Biochemist: A histidine sits among acidic side chains on a helix of our target, a HigA family addiction module antidote protein. We start with a nanobody against that surface, with both chains numbered sequentially.

Target: MTDFTTFETPAPHPGEHLREDYLPDYGLTAGALARAMGLKDRTRIERLIREKQPVTADTALRLARVFGTSADFWINLQTTHDLSKAAIAARDDLAKIQPLAPR

Starting nanobody: QVQLVESGGGSVQAGGSLRLSCAASGNTSIIYSMGWFRQGPGKEREGVASIWLKKGYIYYTDSVKGRFTISQDNAKNTIYLQMNSLKPEDTAMYFCAGARRGQLGYLNVEDYAYWGRGTQVTVSS

Co-folded model of the target and the binder:
């Protein structure tokens, strides 16, 4: 179980992985990827690689088909980014919360 | 197709230092993150530190922050773990791990597909 309160900086946004690794490794532009994903235009991919919007379930499913990954991989990248960012921002507040016991 | 070999383990007294190395060989171009894990007697394997080789992102478990430093030498396909101010609680088998495309590469055992056989670190009080 990952303790995100140990992160000193947020885990990378999935857009960084797409921009820095996947697009170059496959020789794809944002427009070409959008077409391969069956999208109407490249705006969704452009915003994703600029880290201006999250990976949604629909985007994760389409990326998984194109790149041969699981959809969960893309969701987990987004979740790890979101949780690490939130944990860093709220570290002191979170440390004060005590678990409850079930009846 | 990827082999990871740890070295540098041993016995030290509390307060001492050790430096672990993990050399990767084989098809190393598929590995984008490497990490150190440890398993103490009767305990589950836990993440210690990880490094993303291209961008240099580094993650530590809280119990080692300020005492352990992960680093890399990309020319040698090798990562290191400098362990200072060692405590008896650090006693464990230390494992090197590698993550490929499609794996997360943070501090969970499930993030990694490739594993070394481990090197023992024993810290006496």
């Amino acid at each position: 179980m990952t303790d995100f309160t140990t992160f000193e900086t947020p885990a990378p946004h999935p857009g960084e992985h797409l921009r820095e690794d996947y697009l170059p490794d496959y020789g794809l532009t944002a427009g070409a990827l959008a077409r391969a994903m069956g999208l109407k235009d490249r705006t969704r991919i452009e915003r994703l690689i600029r880290e201006k919007q999250p990976v949604t379930a629909d985007t994760a499913l389409r990326l998984a088909r194109v790149f041969g990954t699981s959809a969960d991989f893309w969701i987990n990248l987004q979740t790890t980014h979101d949780l690490s960012k939130a944990a860093i921002a709220a570290r002191d507040d979170l440390a004060k919360i005590q678990p409850l016991a079930p009846r | 197709q990827v082999q990871l070999v740890e070295s540098g383990g041993g016995s030290v007294q509390a307060g001492g230092s050790l430096r672990l190395s993990c050399a990767a060989s084989g098809n190393t171009s598929i590995i984008y993150s490497m990490g150190w894990f440890r398993q103490g007697p009767g305990k589950e394997r836990e993440g210690v530190a990880s490094i993303w080789l291209k961008k240099g992102y580094i993650y530590y478990t809280d119990s080692v922050k300020g005492r352990f430093t992960i680093s890399q030498d990309n020319a040698k396909n090798t990562i290191y773990l400098q362990m200072n101010s060692l405590k008896p609680e650090d006693t464990a088998m230390y494992f090197c791990a590698g993550a490929r495309r499609g794996q997360l590469g943070y501090l969970n055992v499930e993030d990694y597909a490739y594993w070394g056989r481990g090197t023992q670190v024993t810290v006496s009080s």

Structural biologist: That histidine is the target's H17, with E16, E20, D21 and D25 nearby. The site also includes an N-terminal loop and a patch around F73 and L77. All structures and binding effects here are model predictions, not experimental findings.

Biochemist: The first mutant changes the binder's CDR2 with Y57→N and Y59→Q. Y57 lies against the target's P12 and hydrogen-bonds to E16, while Y59 rests on F7. What happens?

Structural biologist: The pair is expected to hurt. N57 bonds to the target's P10 backbone instead, and Q59 bonds to T6 while still touching F7. Losing aromatic surface may outweigh those bonds.

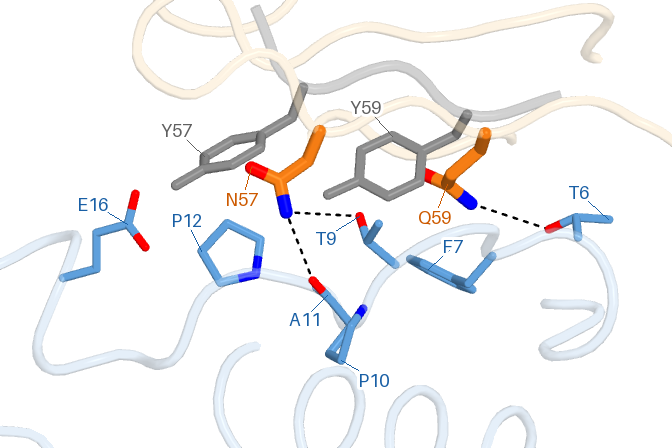
Y57→N and Y59→Q near target F7, P12 and E16, with old side chains gray, new ones orange and target residues blue. Only one of the repeated predictions is pictured each time, with dashes for its possible hydrogen bonds; only those that persist from model to model count as bonds in the text.

Biochemist: What about W52→T and K54→H in CDR2, with Q103→R in CDR3? W52 covers the target's P12 and H17, K54 pairs with D21, and Q103 grazes F73.

Structural biologist: They are expected to hurt badly, and no reliable binding arrangement emerges. A large ring and a dependable positive charge disappear together, so the blame can't be assigned.

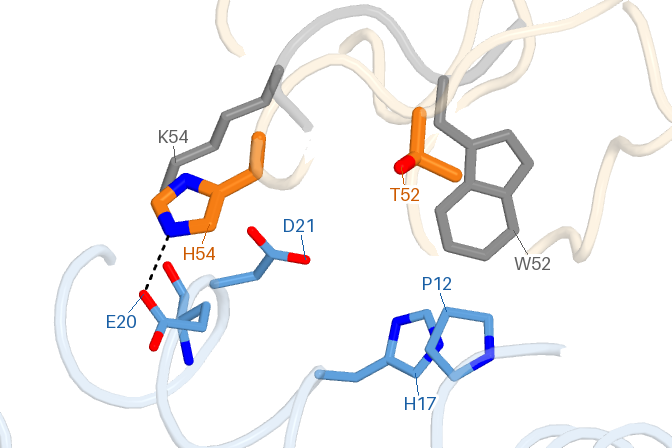
K54→H and W52→T beside target P12, H17, E20 and D21.

Biochemist: Suppose W52→Y alone replaces that tryptophan over P12 and H17.

Structural biologist: Little change is expected, so the parent stays. Y52 keeps H17, loses P12 and hydrogen-bonds to the target's D21, apparently an even trade.

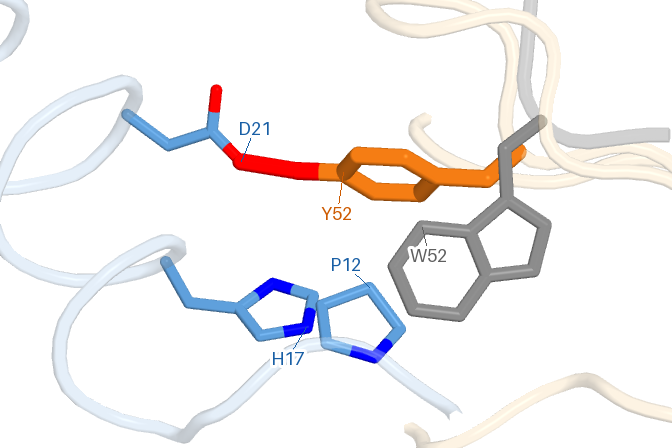
W52→Y with target P12, H17 and D21.

Biochemist: And K54→R with R101→K? K54 forms a salt bridge to the target's D21, and R101, in CDR3, touches Y22 and pairs with D25.

Structural biologist: This is expected to help greatly and becomes the parent. R54 bridges both D21 and D25, while K101 retains Y22 and D25. Arginine's broad charged tip may suit neighboring carboxylates, though neither substitution is tested alone.

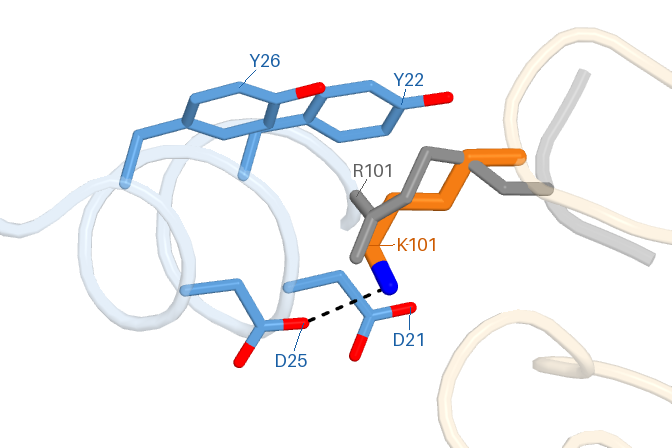
R101→K among target D21, Y22, D25 and Y26.

Biochemist: In CDR3, L104 leans on the target's N76 and L77. How does L104→V fare?

Structural biologist: It is expected to hurt. V104 touches F73 and L77 but loses N76, so valine may be too short to span this patch.

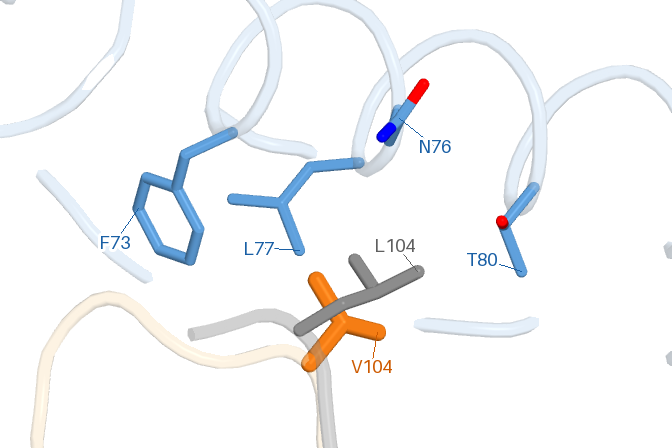
L104→V against target F73, N76, L77 and T80.

Biochemist: Take Y32→F with Y106→V. Y32, in CDR1, just brushes the target's D21, and Y106, in CDR3, contacts F7, A11 and T80.

Structural biologist: Expect them to hurt severely, with no trustworthy complex predicted. Either the missing hydroxyl at 32 or the much shorter side chain at 106 could be responsible.

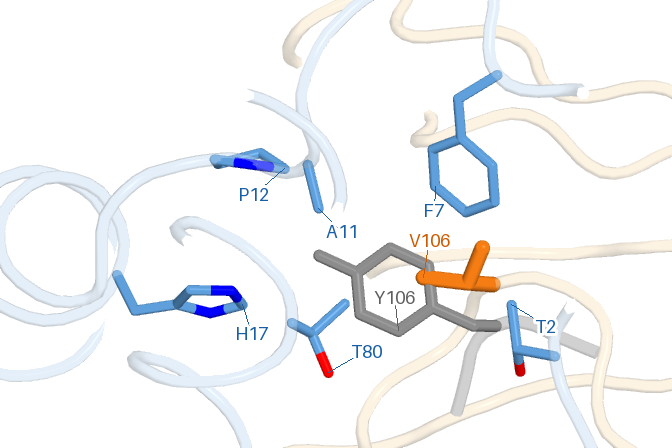
Y106→V near target F7, A11, P12 and T80.

Biochemist: What if Y106→S, at that same spot, accompanies G102→P? The backbone of the binder's G102 hydrogen-bonds to the target's Y22.

Structural biologist: That is expected to hurt greatly, and the nanobody's placement becomes uncertain. Proline restricts the backbone and lacks an amide hydrogen, while serine offers little nonpolar surface. Both could matter.

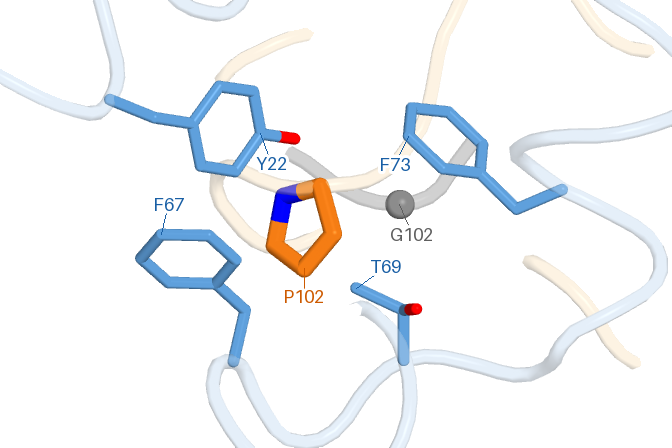
G102→P beside target Y22, F67, T69 and F73.

Biochemist: Then consider G102→R by itself, at the glycine bonded to Y22.

Structural biologist: Alone, it is expected to hurt a great deal. R102 bonds to the target's F67 and G68 backbone and touches T69, but the Y22 bond goes, as does the binder's R54 bridge to D25. Accommodating a side chain here probably displaces the loop.

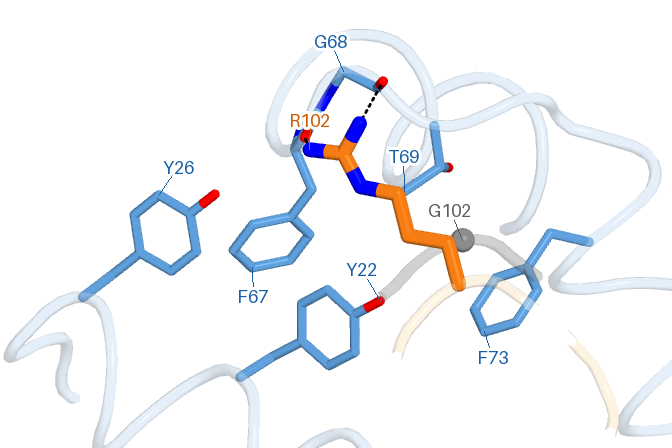
G102→R with target Y22, F67, G68 and T69.

Biochemist: Back in CDR2, Y57 touches the target's P12 and hydrogen-bonds to E16. What does Y57→R do?

Structural biologist: It is expected to help, giving a new parent. R57 keeps P12 and forms a salt bridge with E16. Arginine seems to supply both the reach that asparagine lacked and a complementary charge.

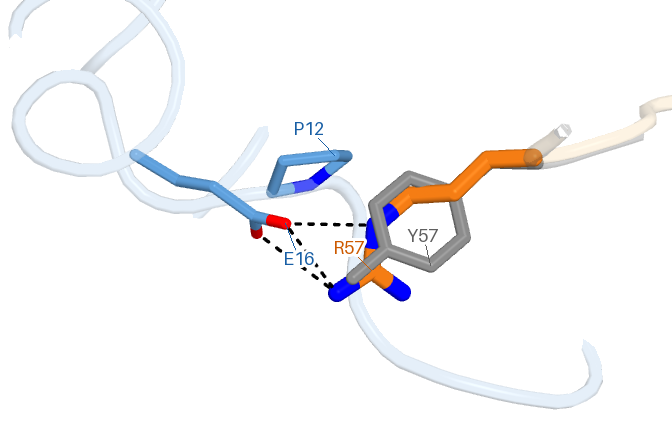
Y57→R next to target P12 and E16.

Biochemist: Now R57→E, Y59→N and Y106→W together. R57 has those P12 and E16 contacts, Y59 meets the target's F7, and Y106 meets A11 and T80.

Structural biologist: The combination is expected to hurt heavily and yields no convincing binding mode. Glutamate facing E16 would plausibly be repelled, but the other substitutions may contribute.

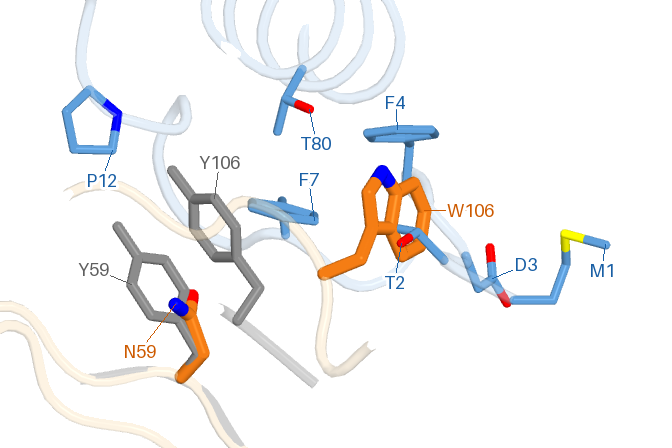
Y106→W and Y59→N, overlaid on the parent's pose, near target F4, F7, P12 and T80.

Biochemist: Y59→F removes just the hydroxyl from the ring resting on the target's F7. Does that matter?

Structural biologist: It is expected to hurt considerably. F59 still touches F7, while the binder's Y32 loses D21, Y22 and D25. The local contacts don't explain so large an effect.

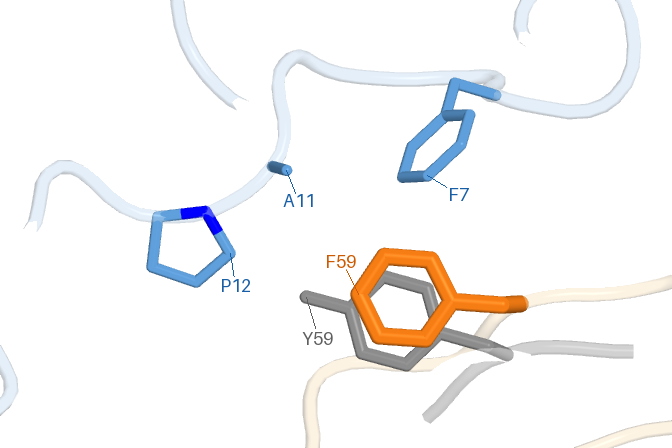
Y59→F near target F7, A11 and P12.

Biochemist: How about Y32→I, G102→Y and L104→M? In this parent, Y32 lies against the target's D21 and Y22 and hydrogen-bonds to D25. G102 bonds to Y22, and L104 covers F73, N76 and L77.

Structural biologist: These are expected to hurt sharply, leaving no dependable model of the complex. Bulk at 102 is a suspect, given the arginine result, but isn't isolated here.

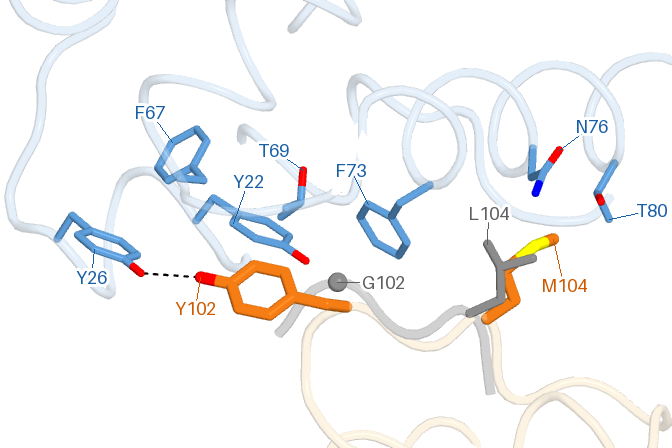
G102→Y and L104→M among target Y22, F67, F73 and N76.

Biochemist: The binder's K55, in CDR2, pairs with the target's E16 and E20 but sits near the like-charged R19. What comes of K55→I?

Structural biologist: It is expected to neither help nor hurt, and isn't kept. I55 nestles against P12, E16, H17 and E20. Closer packing and relief from R19 may offset the lost salt bridges.

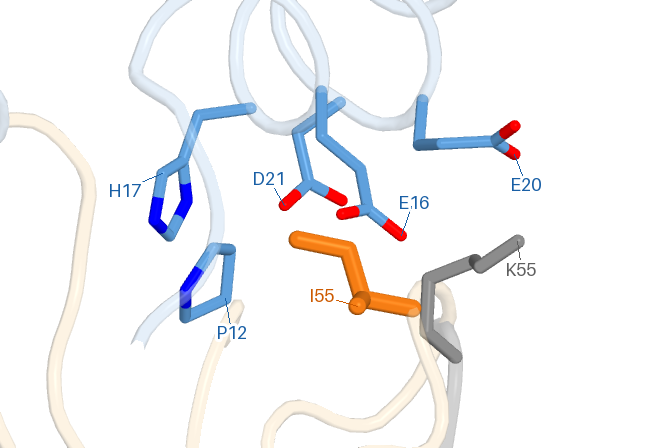
K55→I against target P12, E16, H17 and E20.

Biochemist: And N108→G in CDR3, where the asparagine hydrogen-bonds to the target's T2?

Structural biologist: That substitution is expected to hurt a lot. G108 still bonds to T2 through its backbone, but the binder's Y32 loses D21, Y22 and D25. Extra loop flexibility might be the cause, though the contacts don't establish that.

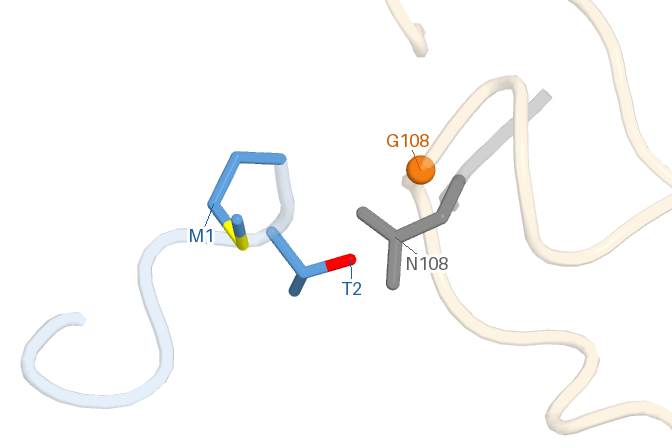
N108→G beside target M1 and T2.

Biochemist: Suppose we combine W52→Y, K55→I and L104→I. W52 now touches the target's P12, E16, H17 and E20 and bonds to D21. K55 pairs with E16 and E20, and L104 covers F73, N76 and L77.

Structural biologist: Together they are expected to help, and all carry forward. Y52 and I55 share P12 and H17, I55 also meets E16 and E20, and I104 keeps leucine's partners. The binder's Y59 gains A11, P12 and a bond to the P10 backbone. The first two substitutions were neutral separately, so they may fit better together, or I104 may supply the gain.

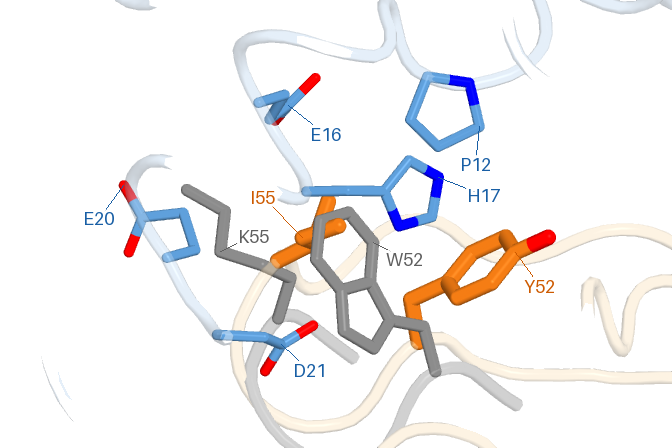
W52→Y and K55→I around target P12, E16, H17 and E20.

Biochemist: Next come Y32→H, I55→L and G102→W. Y32 contacts the target's D21, Y22 and D25, I55 spans P12, E16, H17 and E20, and G102 bonds to Y22.

Structural biologist: This mutant is expected to hurt greatly, and its docking is unresolved. Tryptophan may crowd the glycine's position, which leaves the other substitutions hard to judge.

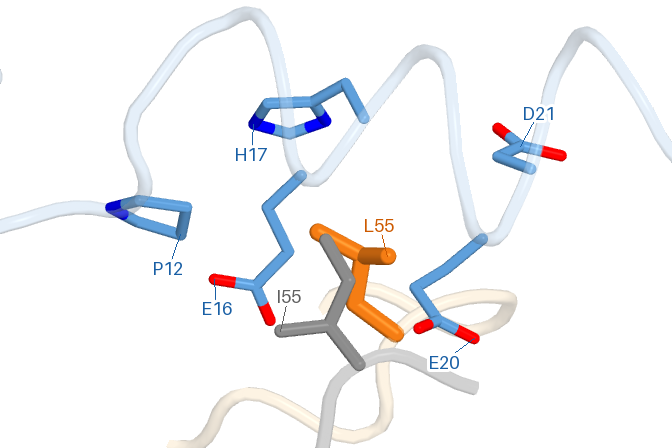
I55→L near target P12, E16, H17 and E20.

Biochemist: The binder's Q103 makes only glancing contact with the target's F73. What about Q103→D?

Structural biologist: It is expected to hurt substantially. D103 still skims F73, while the binder's Y59 loses F7 and its framework K65 loses the T6 backbone. Added negative charge may suit this acidic target poorly, but the contacts give no clear explanation.

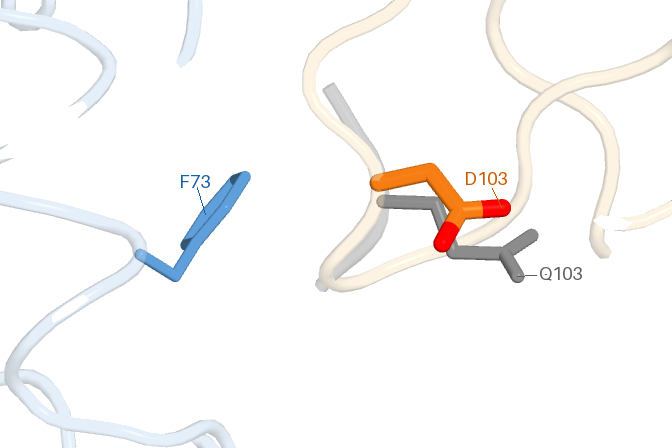
Q103→D beside target F73.

Biochemist: In this parent, Y106 touches the target's T2 and F7. How does Y106→L turn out?

Structural biologist: It is expected to help, and it is kept. L106 sits against F7 and A11, while the binder's R57 gains a bond to T9 and Y59 adds contact with T9 and P10. A medium nonpolar side chain may let the target's loop settle closer to CDR2.

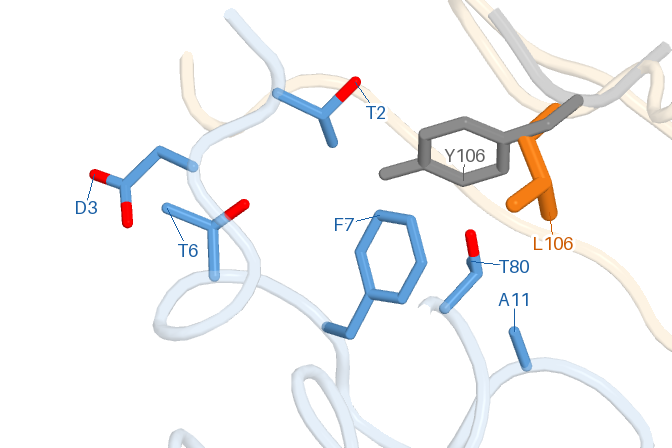
Y106→L among target T2, F7, A11 and T80.

Biochemist: Which design comes out best overall?

Structural biologist: That last mutant, which carries W52→Y, K54→R, K55→I, Y57→R, R101→K, L104→I and Y106→L. It is predicted to bind far better than the start, with a confidently modelled interface.

Final nanobody: QVQLVESGGGSVQAGGSLRLSCAASGNTSIIYSMGWFRQGPGKEREGVASIYLRIGRIYYTDSVKGRFTISQDNAKNTIYLQMNSLKPEDTAMYFCAGARKGQIGLLNVEDYAYWGRGTQVTVSS

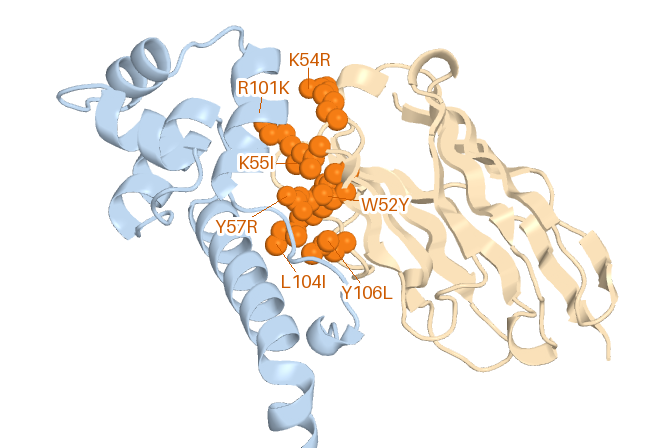
The final complex, with the target pale blue, the binder pale orange and side chains that differ from the start as orange spheres.

Biochemist: So what does this target want from a binder?

Structural biologist: The predictions favor long, positive side chains facing its acidic residues, with binder R54 at D21 and D25, and R57 at E16. Binder K101 lies against Y22 and bonds to Y26 and the F67 backbone. They also favor close packing, with Y52 and I55 over the target's P12 and H17, leucine or isoleucine at 104 on F73, N76 and L77, and L106 against F7 and A11.

They support keeping the binder's Y59 along the N-terminal loop, G102 at Y22 and N108 at T2. Y32, bonded to D25, also looks worth keeping, though it was never changed alone. They disfavor bulk at 102, aspartate at 103, valine at 104, glycine at 108, phenylalanine at 59 and probably negative charge facing E16.